Designing an antibody Fv against an Icd-like protein

The target was the host cell division inhibitor Icd-like protein of Enterobacterales: MKSRSISRKNNGSGEQRFFVLGYAVNKRGLTKHAHATVYGTGPGEAIRRAAEGLEELGMTHFRALKVTQLSA

The starting antibody Fv was: VH: QVQLVQSGAEVKKPGSSVKVSCKASGGTFRGYYIHWVRQAPGQGLEWMGIITSRGFFFYYNQRFKGRVTITADESTSTAYMELSSLRSEDTAVYYCARQEPIGGRRRGFDVWGQGTLVTVSS VL: DIVMTQTPLSLSVTPGQPASISCRSSQSLENDDDVTNLHWYLQKPGQSPQLLIYEVSNRASGVPDRFSGSGSGTDFTLKISRVEAEDVGVYYCMQSSISLSTFGQGTKLEIK

Predicted structure:
């Protein structure tokens, strides 16, 4: 059996977990600290997905300061 | 109507982990946010975290110091919350709740799961 | 963090009489957008919480019109114009920001 593939089965797509910390702009134009935990294949995708999720919440212009891969 | 159905009660030893599931029944949670909230016996409500509609994105309460992990499986309309390094003070009822997002407005938690009792004892 | 403080923490009310619950935030809740994300919940004995009022003053679906909410800035109020036996339980206010939701400590309403 494939116990080696646990990380490939994190969310059923083999993506890893990332913590992304940075800042973004709210609807009033104020810069706020923002962070998210996202699934992705690497840090670049993690940043893009964090930005997309933050945009759905009304936060734009996300700029990442730190990306940390979380492990099981 | 949509219902949130949670996994059953659990008894855990200190230092272990628990993973609670929350399934949207009679619909999907796609297009909504799922929150996790806990309530220790005789205590108030404590917000733990959120997963957004895409299932890729979370916030969590820093009080848990990274012990909380929130995931979702879109194909089953199920969200999960895992709490690691359990302590006796983590004994609580754990709720999931959904929130309708409207253009950055968030209209409270309109549907709640039935709750999952997690008991942490030796 | 934003701290939400409810007063009173406990309330005993004769049926048919009004009740009023105060919720104060440690910071103004009007900084986020054009809508104040302050919500009220009722948790009846042995049940999950249920949404009563969202965005300060809007009643959730199925909530009787004897419930009303008001307030702005840091001060918010839930009123029950005529308390009924089914209104017993614990009332919570909650603020909701993008990255954090915070509940008040709760107000237990009892019938005397």
């Amino acid at each position: 059996m494939k116990s080696r593939s646990i990380s490939r089965k994190n969310n059923g797509s083999g993506e890893q977990r990332f913590f992304v910390l940075g800042y973004a702009v709210n609807k009033r134009g104020l810069t706020k600290h923002a962070h998210a935990t996202v699934y992705g294949t690497g840090p670049g995708e993690a940043i893009r997905r964090a930005a997309e999720g933050l945009e759905e919440l009304g936060m734009t212009h996300f700029r990442a300061l730190k990306v940390t891969q979380l492990s099981a | 109507q949509v219902q949130l159905v949670q996994s059953g009660a659990e008894v855990k030893k200190p230092g272990s982990s628990v993973k609670v599931s929350c399934k949207a029944s009679g619909g999907t949670f796609r297009g909504y946010y799922i929150h996790w909230v806990r309530q220790a016996p005789g205590q108030g409500l404590e917000w733990m975290g959120i997963i957004t509609s895409r299932g890729f994105f979370f916030y969590y309460n820093q009080r848990f110091k990274g012990r909380v992990t929130i995931t979702a499986d879109e194909s089953t309309s199920t969200a999960y919350m895992e709490l690691s390094s359990l302590r006796s003070e983590d004994t609580a009822v754990y709720y999931c709740a959904r929130q309708e997002p409207i253009g950055g407005r968030r209209r409270g938690f309109d549907v709640w799961g039935q709750g999952t009792l997690v008991t942490v004892s030796s | 963090d934003i701290v939400m403080t409810q007063t009173p923490l406990s309330l005993s009310v004769t049926p048919g009489q009004p009740a009023s619950i105060s919720c104060r935030s440690s910071q103004s809740l009007e900084n986020d957008d054009d809508v104040t994300n302050l919500h009220w919940y009722l948790q009846k004995p042995g049940q999950s919480p249920q949404l009563l009022i969202y965005e300060v003053s809007n009643r959730a679906s199925g909530v009787p019109d004897r419930f009303s909410g008001s307030g702005s800035g840091t001060d918010f109020t839930l009123k029950i114009s005529r308390v009924e036996a089914e209104d017993v339980g614990v009332y919570y206010c909650m603020q909701s920001s993008i990255s954090l939701s915070t509940f008040g400590q709760g107000t237990k309403l009892e019938i005397k």

Residues are numbered sequentially along each chain, and the antibody's are marked VH or VL. All structures and outcomes were predicted by computer, and no binding was measured.

The site comprised a target strand, His35 to Tyr39, and a helix spanning Arg49 to Leu57. In CDR-H2, VH Phe56 and Phe58 hydrogen-bonded to the strand backbone, VH Phe57 lay against both strand and helix, and VH Arg54 paired with target Glu52. VH Tyr33 and VL Ile98 rested on target Leu57.

1. VH S53R replaced a CDR-H2 serine that had no lasting contact with the target. Bearing this mutation, the antibody was predicted to bind about as strongly, and the starting Fv remained the working design. The arginine formed a salt bridge with target Glu56, perhaps too exposed to water to add much.

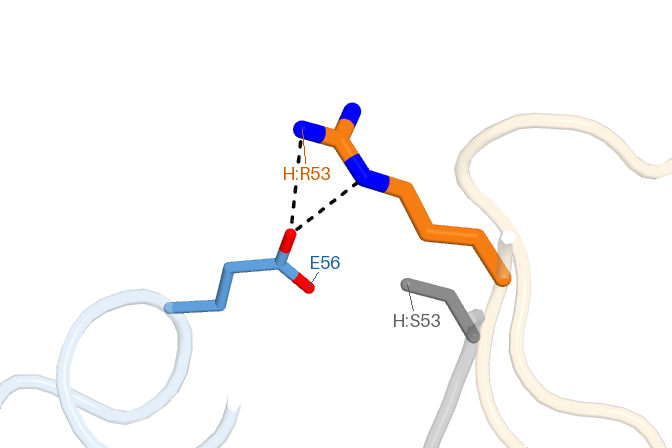
VH S53R is shown with target Glu56, the old side chain in gray, the new in orange and the target in blue. In every panel, a dashed line is a polar contact in that particular model; the text follows the consensus of the predictions, so the two can differ.

2. VH F58Q replaced a ring lying across target Thr37, Val38 and Tyr39. When it was introduced, predicted binding declined, and it was dropped. The variant could not be placed reliably on the target, leaving the cause uncertain.

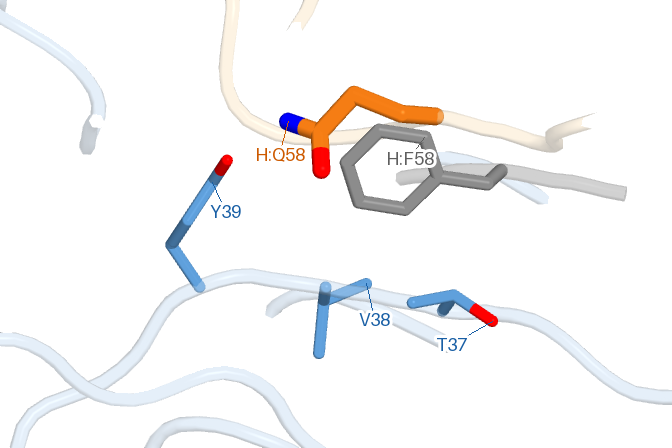
VH F58Q is shown with target Thr37, Val38 and Tyr39.

3. VL D32K and D33S changed two CDR-L1 aspartates, the first grazing target Asn26 and Arg28, the second Lys27 and Arg28. Modelled engagement faded, and neither was kept. No dependable pose emerged, but making the loop more positive beside basic target residues may have been unfavorable.

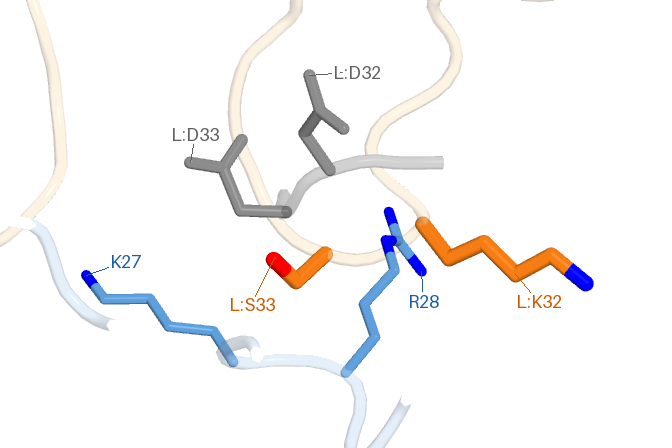
VL D32K and D33S, laid onto the earlier design's pose, are shown with target Lys27 and Arg28.

4. VH F57K put lysine in place of the ring nestled against target Ala36, Val38, Gly53 and Leu57. The outcome was a large loss of predicted binding, so phenylalanine stayed. Although the new contacts were uncertain, a charged group probably suited this nonpolar patch poorly.

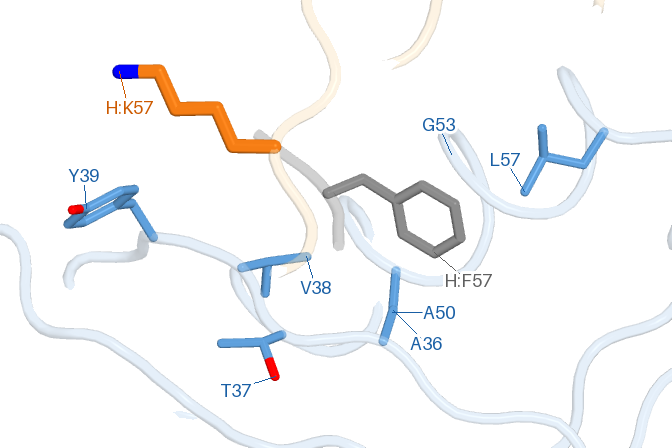
VH F57K is shown with target Ala36, Val38, Gly53 and Leu57.

5. VH F57A cut the same ring, between strand and helix, back to a methyl group. The computed verdict was detrimental, and the mutation was discarded. The pose was again unreliable, but a loss without added charge suggested that the ring's bulk mattered.

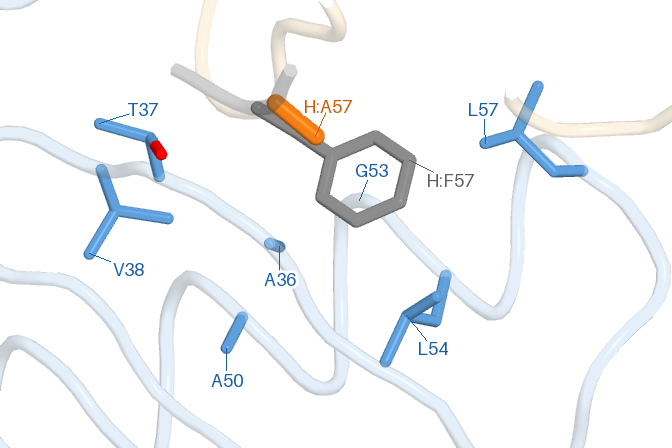
VH F57A is shown with target Ala36, Val38, Gly53 and Leu57.

6. VH F58Y added a hydroxyl to the ring covering target Thr37 to Tyr39. It seemed to leave predicted affinity intact and was not adopted. Tyrosine preserved the strand packing and the backbone bond to Thr37, probably explaining the tolerance. It also reached target Arg17, while VH Phe57 met Ala50, without evident benefit.

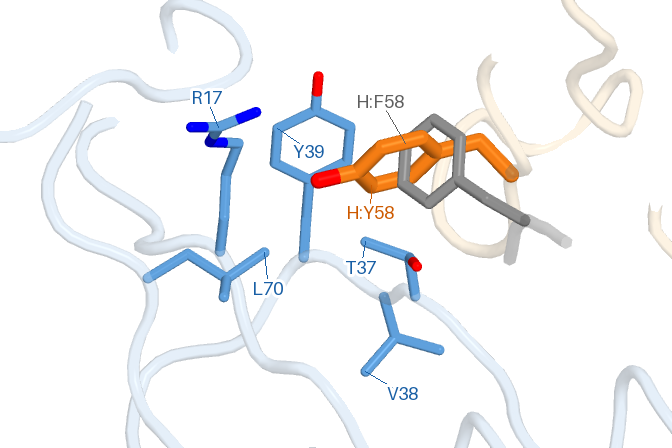
VH F58Y is shown with target Arg17, Thr37, Val38 and Tyr39.

7. VH F57P and R106Y replaced the ring on the nonpolar patch and a CDR-H3 arginine that brushed target Leu57. Bearing both, the antibody was expected to bind less strongly, and neither was retained. No trustworthy pose was found. Losing the ring was a plausible cause, though this round could not separate the mutations.

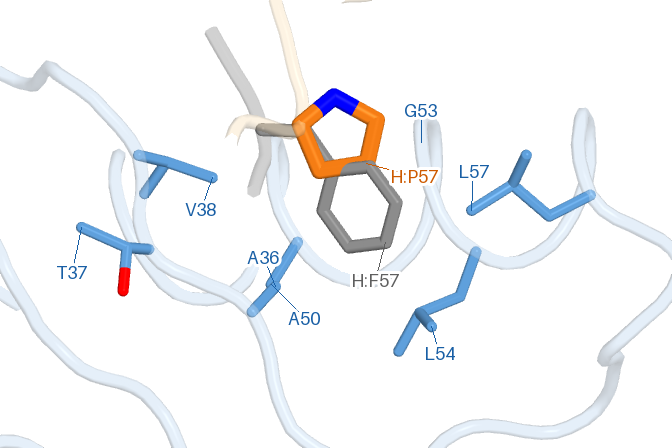
VH F57P is shown with target Ala36, Val38, Gly53 and Leu57.

8. VH G55I gave a branched side chain to a CDR-H2 glycine that lightly touched target Tyr39. When it entered the working design, modelled binding declined, so glycine was restored. The new contacts were unclear, but the loop may have needed a backbone shape that glycine adopts most easily.

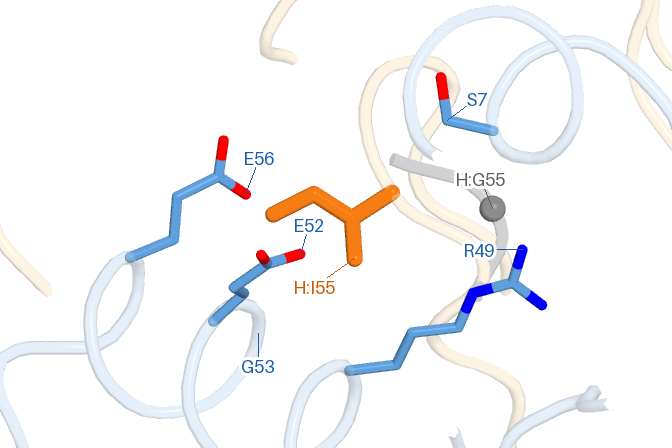
VH G55I is shown with target Arg49, Glu52, Gly53 and Glu56.

9. VH R54K and VL N31Q altered the arginine paired with target Glu52 and a CDR-L1 asparagine that skimmed target Arg28. Predicted engagement intensified, and this variant became the working design. Lysine kept the salt bridge and glutamine the faint touch, so the contacts did not explain the gain, and neither mutation could be credited alone.

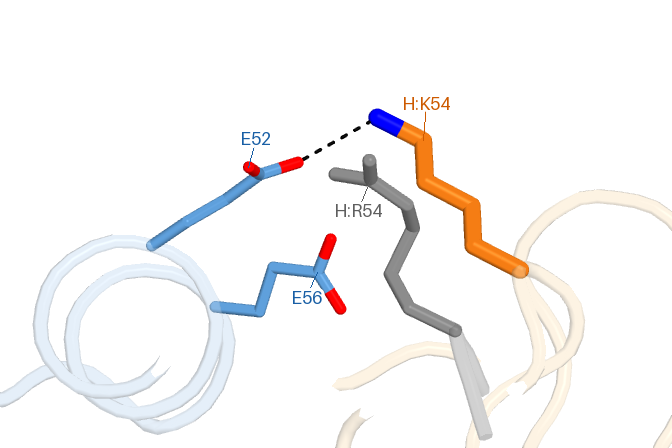
VH R54K is shown with target Glu52 and Glu56.

10. VH T52N exchanged a CDR-H2 threonine in marginal contact with target Glu56. The outcome was a large gain in predicted binding, and the mutation was carried forward. Asparagine made no persistent target contact, but VH Tyr33, in CDR-H1, gained a hydrogen bond to Glu56. The benefit may therefore have been indirect, through better seating of neighboring residues against the helix.

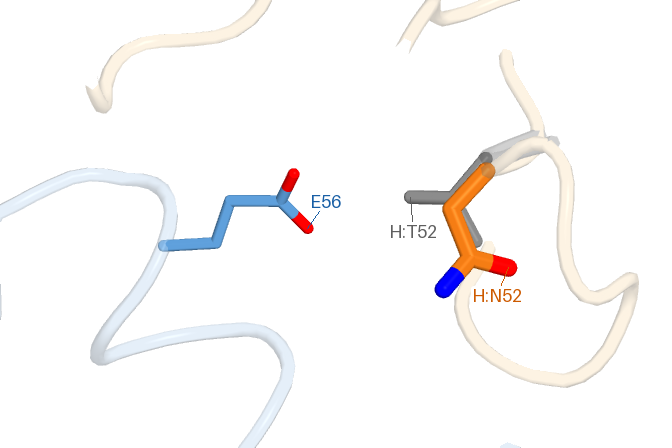
VH T52N is shown with target Glu56.

11. VH I51P and G55H changed two CDR-H2 residues that grazed target Tyr39, the glycine also brushing Asn11. The prediction judged the pair strongly detrimental, and it was rejected. Proline made no steady contact and histidine touched only lightly. Target Val38 traded VH Phe58 for Phe57, and VH Ser53 gained hydrogen bonds to target Glu56. Either mutation could have distorted the loop.

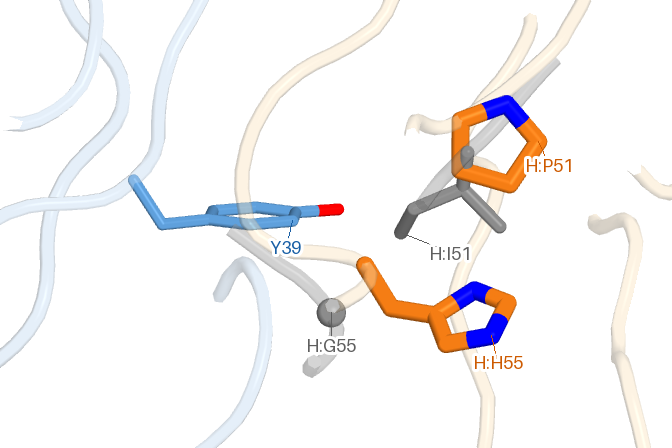
VH I51P and G55H are shown with target Tyr39.

12. VH F57S removed the ring that now rested on target Ala36, Gly53, Leu54 and Leu57. It seemed to diminish computed affinity sharply and was set aside. Serine only skimmed target Thr37, Val38 and Gly53, and a new hydrogen bond from VH Asn52 to target Glu56 apparently could not replace the nonpolar packing.

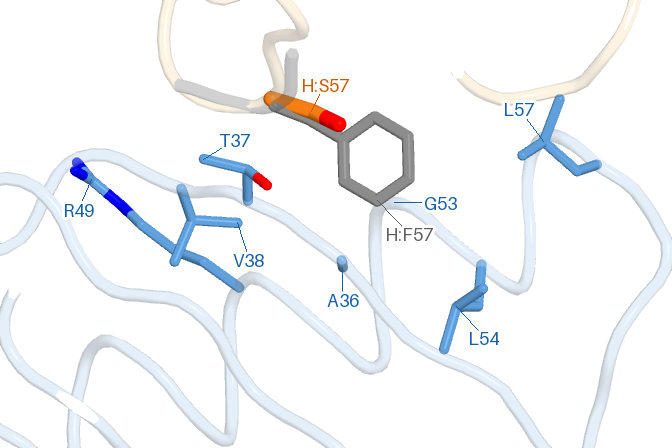
VH F57S is shown with target Ala36, Val38, Gly53, Leu54 and Leu57.

13. VH F58S and VL D34E replaced the ring on target Arg17 and Thr37 to Tyr39, and a CDR-L1 aspartate paired with target Lys27. With both, predicted binding strength was essentially unchanged, and the working design stood. Serine kept the backbone bond to Thr37 and added a side-chain bond to that backbone, while glutamate merely brushed target Arg28. VH Lys54 lost its salt bridge, but VH Phe57 gained packing against target Ala50, and VH Tyr60 against Thr37. These gains may have offset the losses.

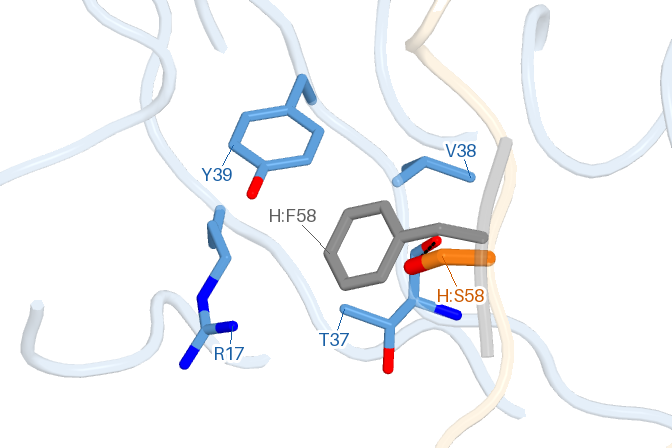
VH F58S is shown with target Arg17, Thr37, Val38 and Tyr39.

14. VH G55M placed a flexible side chain on the glycine bordering target Asn11 and Tyr39. When it was introduced, predicted binding fell steeply, and it was not kept. Methionine scarcely reached Tyr39, although VH Asn52 gained a hydrogen bond to target Glu56 and VH Lys54 packed against Glu52. Strain in the loop seemed a likelier cause than lost contacts.

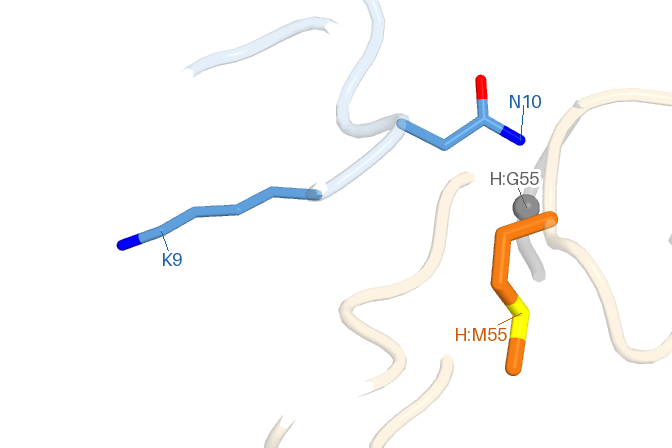
VH G55M is shown with target Lys9 and Asn10.

15. VH F57A, now in the updated working design, again removed the ring from target Ala36 and the helix. Modelled engagement faded greatly, and phenylalanine was retained. Alanine only grazed target Thr37 and Val38. Target Glu56 bonded to VH Asn52 instead of Tyr33, and the VH Gly103 backbone bonded to target Lys27, but the vacated patch presumably mattered more.

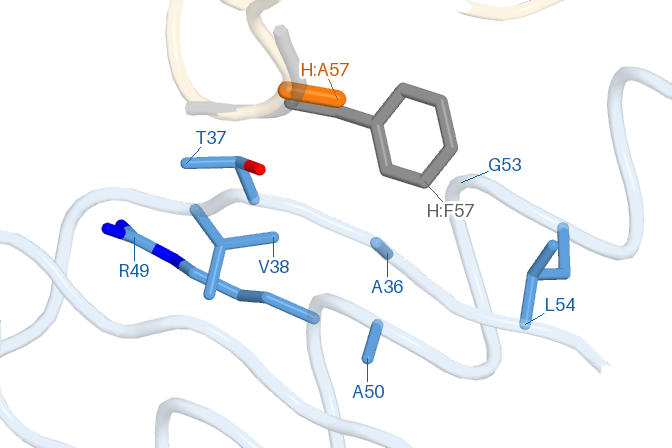
VH F57A is shown with target Ala36, Val38, Gly53 and Leu54.

16. VH G55P substituted proline for the glycine near target Asn11 and Tyr39. The outcome was a large loss of expected binding, so glycine stayed. Proline kept just a faint contact with Tyr39, and its restricted backbone probably conflicted with the loop's shape.

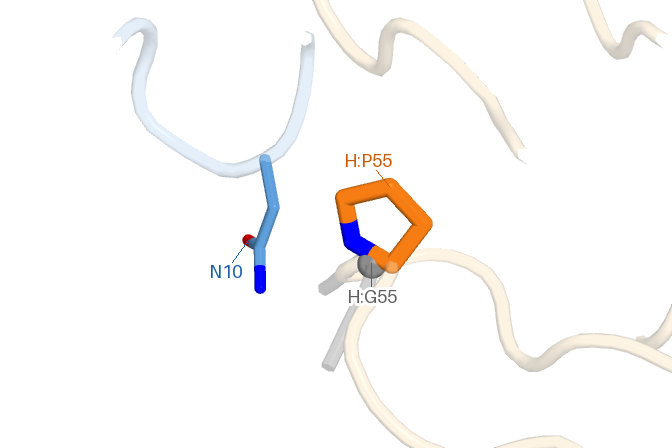
VH G55P is shown with target Asn10.

17. VH I102L moved the branch point of a CDR-H3 side chain lying against target Glu56 and Leu57. The computed verdict was inconsequential, and isoleucine remained. Leucine held no stable target contact, suggesting that this packing contributed little.

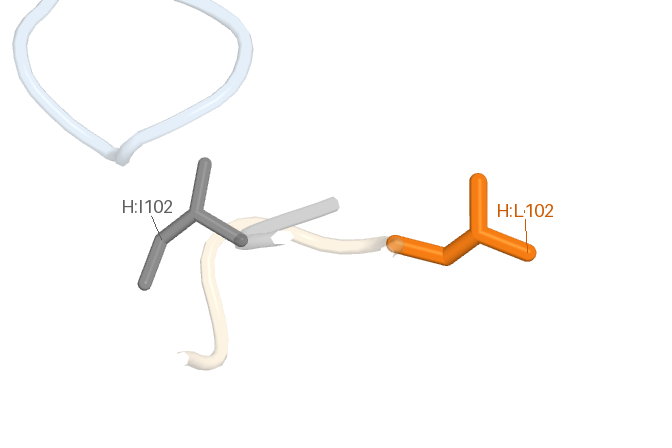
VH I102L is shown with the old binder laid onto the new pose and no target residue near enough to draw.

The best design came from round 10, carried VH T52N, VH R54K and VL N31Q, and was predicted to bind far better than the start, with a confidently modelled interface: VH: QVQLVQSGAEVKKPGSSVKVSCKASGGTFRGYYIHWVRQAPGQGLEWMGIINSKGFFFYYNQRFKGRVTITADESTSTAYMELSSLRSEDTAVYYCARQEPIGGRRRGFDVWGQGTLVTVSS VL: DIVMTQTPLSLSVTPGQPASISCRSSQSLEQDDDVTNLHWYLQKPGQSPQLLIYEVSNRASGVPDRFSGSGSGTDFTLKISRVEAEDVGVYYCMQSSISLSTFGQGTKLEIK

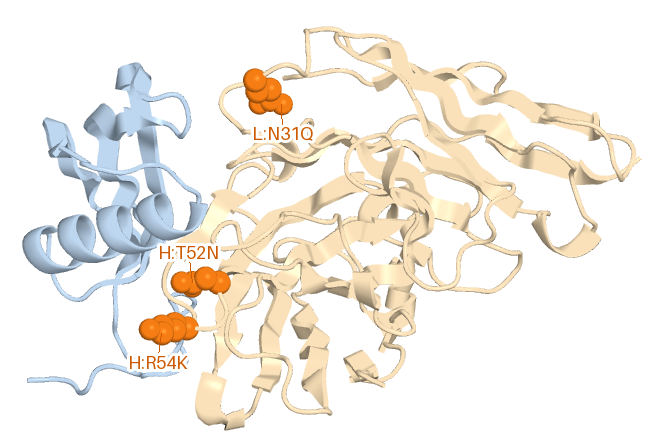
The final complex is shown with the target in pale blue, the antibody in pale orange and the mutated side chains as orange spheres.

Against this target, the predictions favored an interface built on CDR-H2. VH Phe56 and Phe58 paired their backbones with target Tyr39 and Thr37, while VH Phe57 supplied a large nonpolar ring between strand and helix. Glycine was preferred at VH 55, and asparagine at VH 52, which came with a hydrogen bond from VH Tyr33 to target Glu56. VH Lys54, facing target Glu52, was favored together with VL Gln31. Around this core, VH Tyr33 and VL Ile98 covered target Leu57, and the acidic VL Asp33 and Asp34 met target Lys27.

VH 58 was more permissive, accepting tyrosine, or serine alongside VL D34E, but not glutamine. The predictions argued against small or charged residues at VH 57, against replacing VH Gly55, and against the paired removal of VL Asp32 and Asp33. An extra salt bridge or hydrogen bond did not by itself ensure better predicted binding.